# Fitting a helical minibinder to a YadA-like protein

Our starting design is a 77-residue minibinder whose two helices lie against the strands of a YadA-like family protein from Moraxella catarrhalis. Nothing here is made or tested in a laboratory: structures and binding effects are all predictions.

The target: ATNKQELIIQNNRLNRIDETNNRQDQKIDQLGYALKEQGQYFNSRISAVERQTAGGIANAIAIATLPSPNRAGEHHVLFGSGYHNGQAAVSLGAAGSSDTGKSTYKIGLSWSDAGGLSGGVGGSYRWK

The starting binder: LKRVIRKFINGFKKLKKALKKVKKVLKKELKKVKNKKGKSKKDKEREEELEAGIEIVSMMINAVDPMLDMLRFMLAN

A model of the two together, with the target as the first chain:
Amino acid sequence: ATNKQELIIQNNRLNRIDETNNRQDQKIDQLGYALKEQGQYFNSRISAVERQTAGGIANAIAIATLPSPNRAGEHHVLFGSGYHNGQAAVSLGAAGSSDTGKSTYKIGLSWSDAGGLSGGVGGSYRWK
Amino acid sequence: LKRVIRKFINGFKKLKKALKKVKKVLKKELKKVKNKKGKSKKDKEREEELEAGIEIVSMMINAVDPMLDMLRFMLAN
Repeated sequence: ATNKQELIIQNNRLNRIDETNNRQDQKIDQLGYALKEQGQYFNSRISAVERQTAGGIANAIAIATLPSPNRAGEHHVLFGSGYHNGQAAVSLGAAGSSDTGKSTYKIGLSWSDAGGLSGGVGGSYRWK
Repeated sequence: LKRVIRKFINGFKKLKKALKKVKKVLKKELKKVKNKKGKSKKDKEREEELEAGIEIVSMMINAVDPMLDMLRFMLAN
């Protein structure tokens, strides 16, 4: 009779331990899923930043390839392209020279899918 | 090679659209200066600057379609 009472008490304790273990297993599974989702989110964000950065670099290369014609009194439309790490960019610009040929200007715009719109301005002055 | 050419085509289309927006803004500003009473020397200089800017932007826009035609020809082989 006393041994039977001890078995009932121990069985109830084992059942409570099993319930606690099951709840802990569910929490572990939930944490594992959350960590996996967070890791996938971080990887997606890193990839997006890398694509945007590569697009911006491609945009800069496309502007850098724009010619710099210098013929006094002339104005030119310019175009160029660039490529960097899977990102392709195009550019479109204008350049012109003063009537004496001593002063020039250049403007440029560029586009890539990941980088969006970029632009720049520049110029020169010939002192000799 | 063809995938890069398609990206170039899309990029020039985007640049053309952006330039058309710039042209509209410049034309609106030019209209304001032209309608102003008692124009100063600075107002006349502003008008000339806006007219030059519109000409440059218009030439850049006009250059896009021939370039797109060339790229599309290269794509078609």

On the binder's first helix, F8, F12, K14, L15 and L19 cover a mostly hydrophobic patch that includes target V90, L109 and W111. Binder K7 and N10 hydrogen-bond to the target's loops, at G86 and D113. The second helix sets I56, M60, A63 and M67 against a surface including target V77, F79, L92 and Y105.

Every mutation is in the binder. We compare each variant with the template, the best design so far.

## F8T, N10Y, G11V, L19F

We begin on the first helix. F8 rests on target S81, A88 and V90, N10 hydrogen-bonds to D113, G11 grazes V90 and W111, and L19 lies against L109.

This variant is predicted to bind far worse, and has no reliable pose. Losing an aromatic ring and crowding the space over a glycine could both hurt, but we cannot separate the mutations.

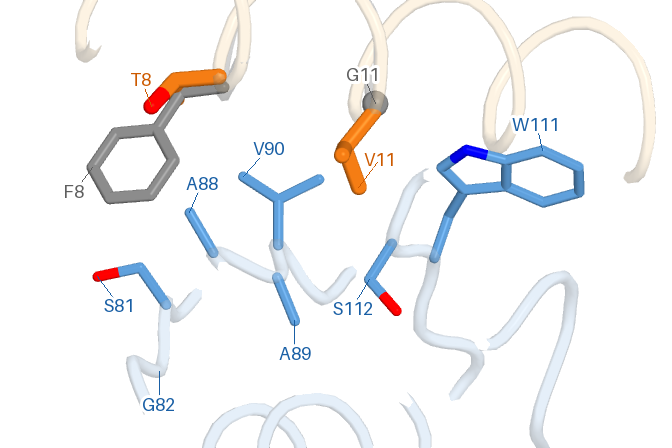
F8T and G11V near target A88, V90 and W111, overlaid on the template's pose, with old side chains gray, new ones orange and target residues blue. These views use one predicted model apiece and draw its polar contacts as dashes; the text counts only contacts that most of the models share.

## G11E, L19N, M59N, V64I

Of these residues, only L19 sits firmly on the target, at L109. G11 skims target V90 and W111, while M59 and V64, on the second helix, brush V77 and L92 respectively.

Computed binding hardly moves, and the template stays. The pose does change: E11 meets target L109 and L117, N59 meets Y105, I64 meets I107, and N19 has no lasting contact. Apparently the new arrangement trades one set of contacts for a comparable one.

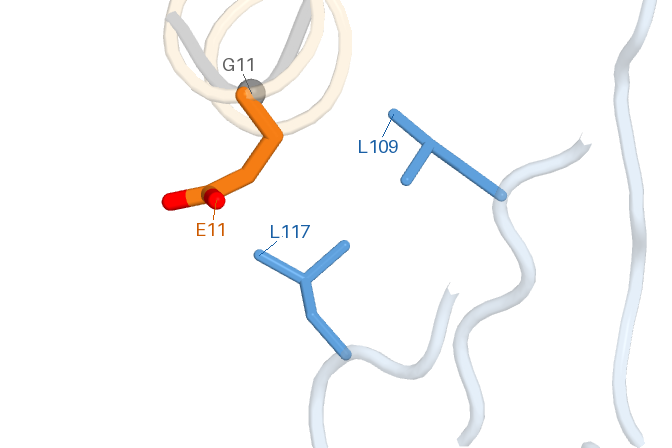
G11E beside target L109 and L117, with the old binder overlaid on the new pose.

## V4L, K14M, L15I

Along the first helix, V4 just reaches target Y83 and A88, and K14 leans on W111. L15 spans target V90, S91, L109, S110 and W111.

The calculation favors this variant, which becomes the template. I15 keeps those neighbors and adds target L92, M14 stays on W111, and L4 only grazes A88. Binder K7 also gains a salt bridge to D113. Methionine offers the tryptophan ring a flexible side chain without lysine's charge, which may help, though the credit belongs to the set.

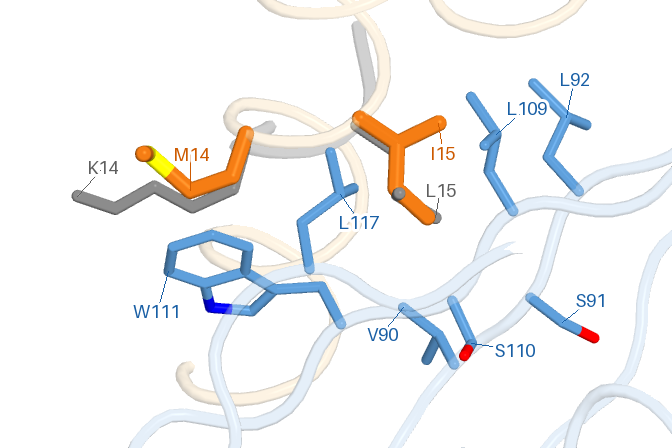
L15I and K14M among target V90, L92, L109 and W111.

## N10R, V22A, E45D, S58T

N10 hydrogen-bonds to target D113. V22, on the first helix, and E45 and S58, on the second, have no regular contact with the target.

Predicted binding is about the same, so we keep the template. R10 forms a salt bridge with D113. Either that adds little over the hydrogen bond, or the other mutations offset it.

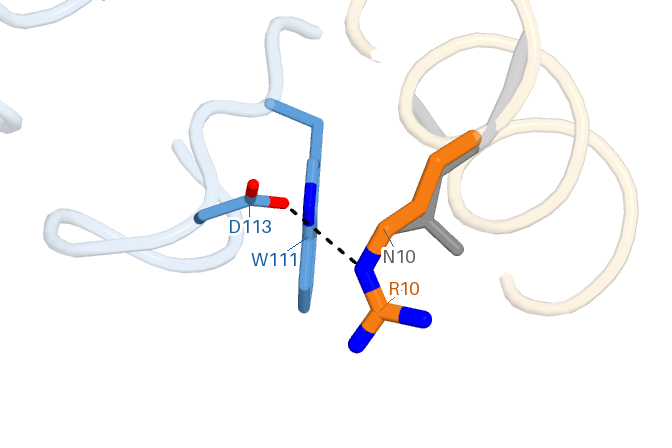
N10R beside target W111 and D113.

## N10R, E49L, I54V, M59A

Again we replace N10, the partner of target D113. On the second helix, E49 and I54 make no steady target contact, and M59 brushes V77.

This time computed binding goes up, and we carry all four mutations forward. R10 pairs with D113, A59 still brushes V77, and L49 and V54 stay off the interface. The previous variant has the same salt bridge, so the second-helix mutations may matter, although their contacts do not show how.

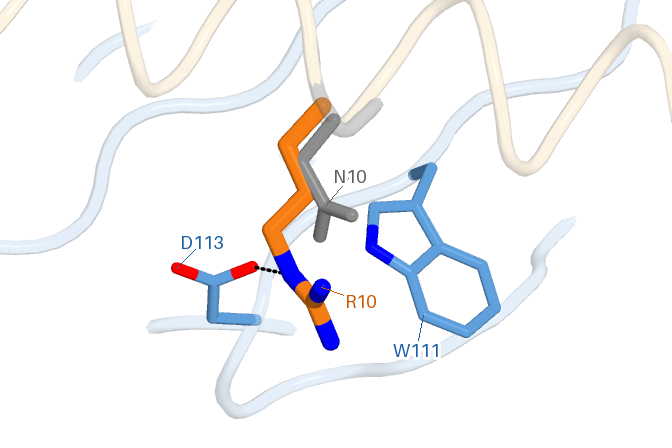
N10R with target D113 and W111.

## A18F, L19Y, M60R, A63G

On the first helix, A18 now sits against target L117, and L19 against L109. On the second, M60 covers target L92, G93, A94 and I107, and A63 rests on V77.

The calculation strongly disfavors the result and finds no convincing pose, so the template stands. Arginine would bring charge onto a nonpolar patch, and the two new rings may not fit.

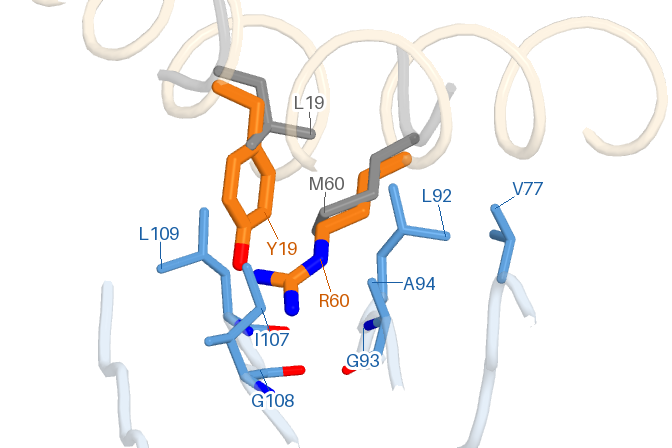
M60R and L19Y near target L92, A94, I107 and L109, overlaid on the template's pose.

## G53A, A63G, V64A, P66V

These all lie on the second helix. A63 rests on target V77 and V64 skims L92, while G53 and P66 have no steady partner.

The variant is predicted to bind worse, and we set it aside. The binder shifts, leaving G63 faintly touching target A94 and Y105, A64 near I107 and V66 near V77. A53 stays clear. The new pose may fit more loosely, but we cannot tell which mutation causes it.

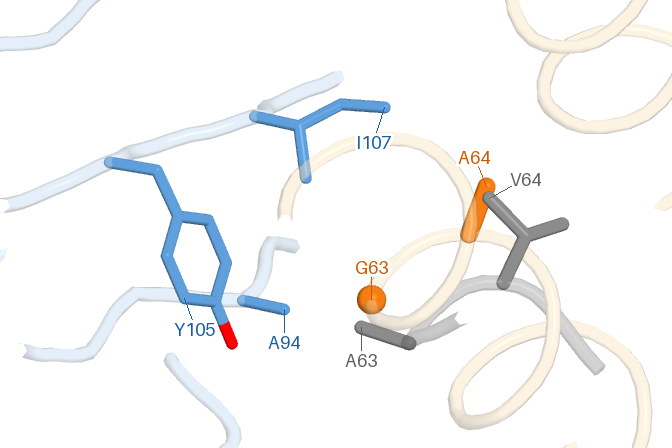
A63G and V64A near target A94, Y105 and I107, with the old binder overlaid on the new pose.

## L1S, R3N, V64A, P66F

V64 lightly touches target L92. L1 and R3, at the binder's amino terminus, and P66 have no lasting target contact.

Computed binding rises, giving us a new template. A64 still skims L92 and the other new residues stay off the target, but binder F12 now reaches L92 too. Removing a proline, which lacks a backbone hydrogen-bond donor, may let the second helix settle differently. That cannot be the whole story, since the previous variant also loses it.

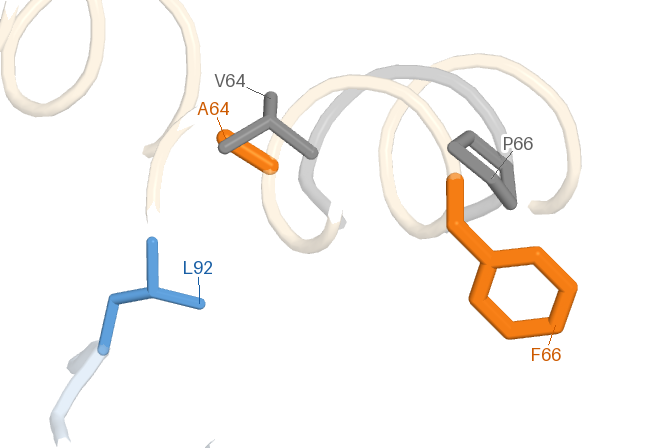
V64A and P66F, shown with target L92.

## F12L, I15E, L19I, M60F

Here we are in the middle of the interface. F12 lies on target V90 and L92, I15 spans V90 to L92 and L109 to W111, L19 meets L109, and M60 covers L92 to A94 and I107.

Computed binding drops steeply, and the template is unchanged. In a different pose, L12 meets target L109, I19 meets V121, and F60 meets Y105, V121 and G122. E15 lies on I107 and hydrogen-bonds to the G120 backbone. Burying a carboxylate at the old site would be costly, which may drive the move.

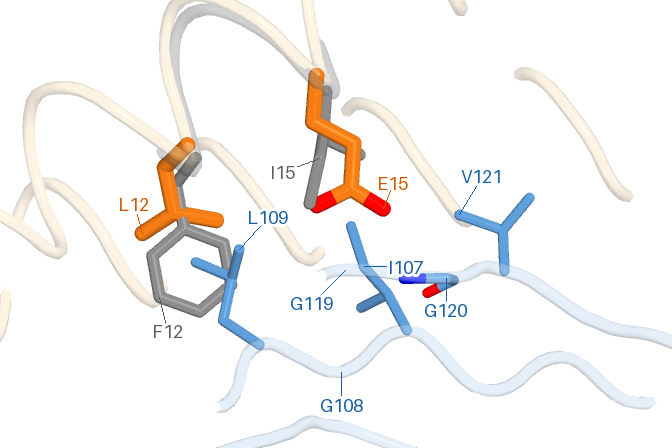
I15E and F12L near target I107, L109 and G120, with the old binder overlaid on the new pose.

## F8I, M14Y, L19W

Back on the first helix, F8 rests on target V90, M14 on W111 and L19 on L109.

This variant is predicted to bind much worse, with no trustworthy pose, and we discard it. All the replacements can pack against nonpolar surfaces, so shape is the likelier problem. It is also another loss involving an aromatic ring at position 19.

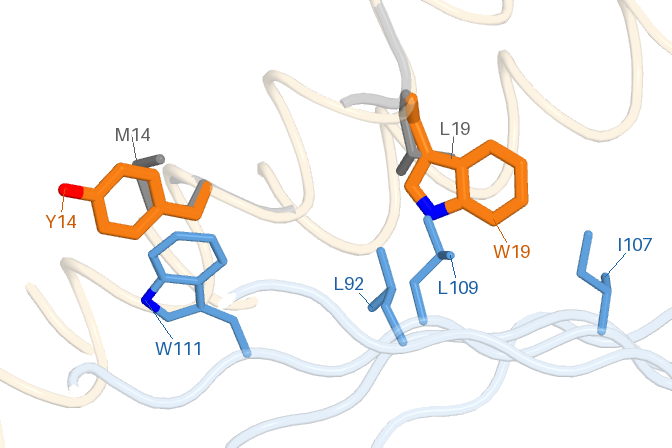
L19W and M14Y near target L109 and W111, overlaid on the template's pose.

## K7E, F8Q, I56F, A64G

By now K7 only brushes target D113. F8 sits on target V90, I56 on Y105, and A64 skims L92.

The calculation heavily disfavors the set and settles on no dependable pose, so nothing carries forward. Glutamate could repel D113, and glutamine would give V90 a polar neighbor in place of a ring.

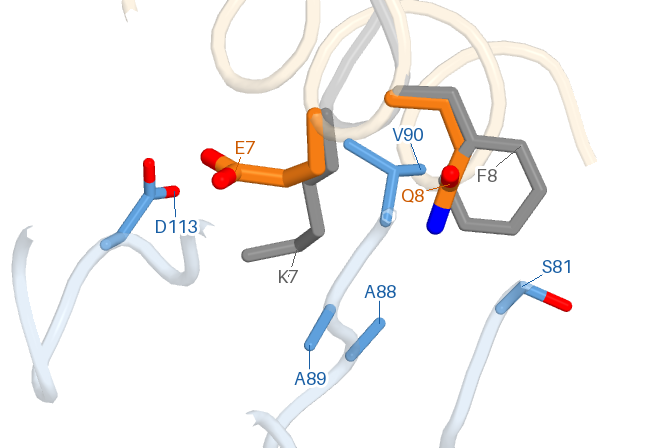
F8Q and K7E near target V90 and D113, overlaid on the template's pose.

## G11F, M14E, A18D

These positions line one face of the first helix. G11 grazes target V90 and W111, M14 lies on W111, and A18 on L117.

Computed binding goes sharply down, no pose is reliable, and we stay with the template. Two acids would face a hydrophobic surface, and phenylalanine may need more room than this pose leaves at position 11.

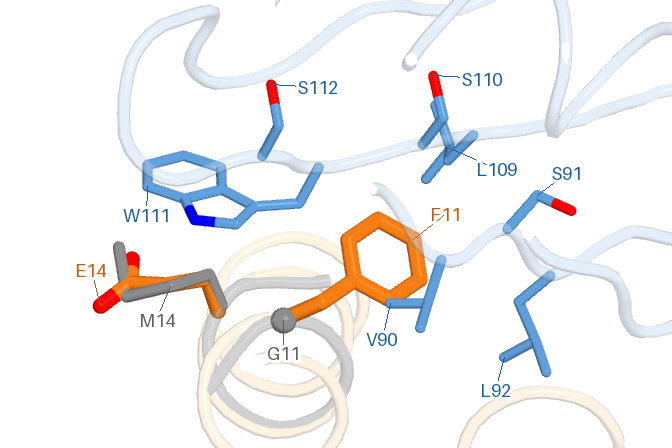
G11F and M14E near target V90, L109 and W111, overlaid on the template's pose.

## F12N, A59Y, M60R

F12 on the first helix and M60 on the second share target L92. F12 also touches V90, M60 also covers G93, A94 and I107, and A59 brushes V77.

The prediction is for far worse binding, without a credible pose, so the template holds. Putting polar side chains at both 12 and 60 probably strips L92 of its hydrophobic cover.

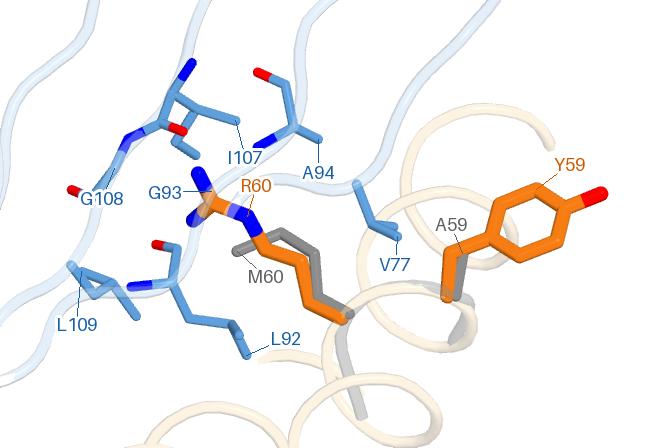
M60R and A59Y near target V77, L92 and I107, overlaid on the template's pose.

## F8H, R10I, A18E, A59T

F8 rests on target V90, R10 makes the salt bridge to D113, A18 meets L117, and A59 just reaches V77.

This variant is strongly disfavored by the calculation, and we leave it behind. Yet contacts appear: H8 keeps target V90, lies against Y83 and hydrogen-bonds to S81 and Y83, while binder L4 meets Y83 and T59 settles on V77. However, I10 only grazes W111 and D113, and E18 places an acid beside L117. The lost salt bridge and poorly matched charge may outweigh the gains.

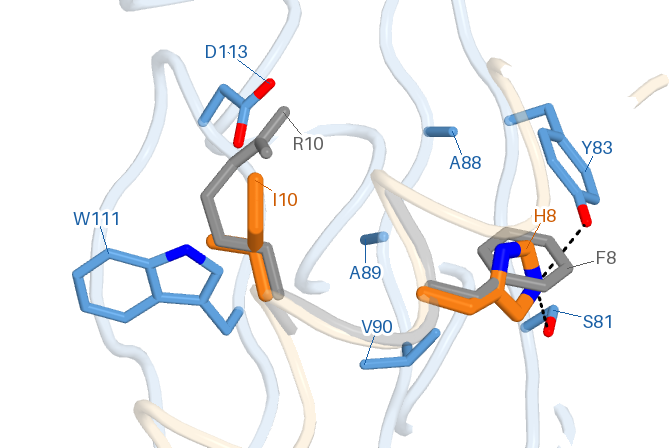
F8H and R10I among target S81, Y83, V90 and D113.

## I15M, D43E, E45D, A76N

I15 bridges target V90 to L92 and L109 to W111. D43, E45 and A76, on the second helix, have no regular target contact.

Computed binding is essentially level, and we retain the template. M15 keeps the same neighbors and the other new residues stay off the interface, though binder A18 loses target L117. Position 15 seems to accept several aliphatic shapes.

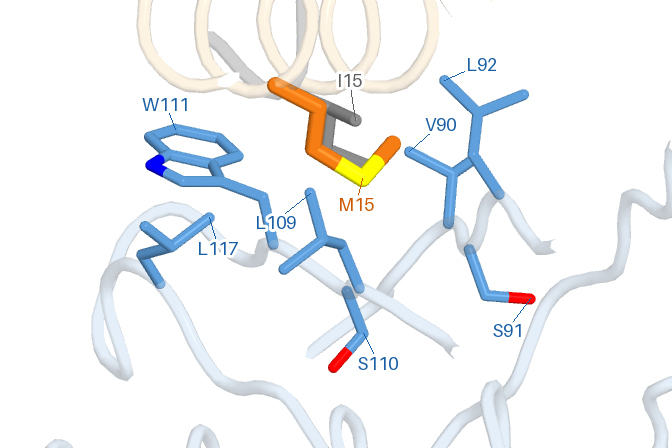
I15M among target V90, L92, L109 and W111.

## K7R, K21I, E45D, A63G

K7 lightly touches target D113 and A63 rests on V77. K21, on the first helix, and E45 have no steady target partner.

The variant is predicted to bind better and takes over as the template. R7 hydrogen-bonds to the target's G86 backbone, G63 skims V77, F79 and L92, and I21 and D45 stay clear. Arginine's long reach and multiple donors plausibly help. A63G also appears in two losing variants, so its effect may depend on its company.

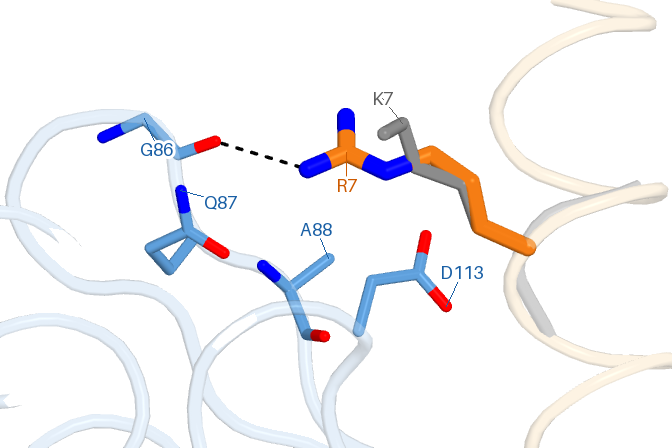
K7R near target G86, A88 and D113.

## The final design and what the target wants

That last template is our best overall. It is predicted to bind far better than the start, with a confidently modelled interface.

Its sequence: SKNLIRRFIRGFKMIKKALKIVKKVLKKELKKVKNKKGKSKKDKDREELLEAGVEIVSAMINGADFMLDMLRFMLAN

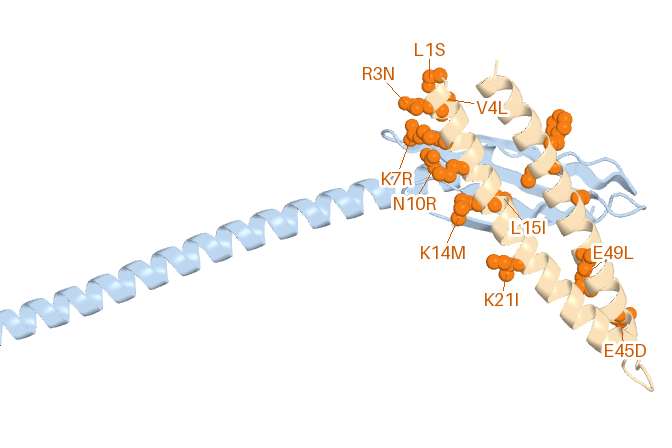
The final complex, with the target pale blue, the binder pale orange and side chains that differ from the start as orange spheres.

Because mutations always come in groups, we should read these lessons as patterns. The predictions favor a hydrophobic face on the first helix: phenylalanines at 8 and 12 over target V90 and L92, and an aliphatic residue at 15 bridging to L109 and W111. Binder M14, A18 and L19 extend that face over target W111, L117 and L109, with glycine retained at 11. On the second helix, nonpolar I56, M60 and M67 cover target Y105, L92 to A94, and F79.

At the edge, the favored design uses arginines: R7 for the target's G86 backbone and R10 for D113.

The calculations suggest avoiding acids at binder positions 7, 14, 15 and 18, arginine at 60, aromatic rings at 19, and replacements for F8 or F12. Every variant carrying one of these is predicted to bind far worse.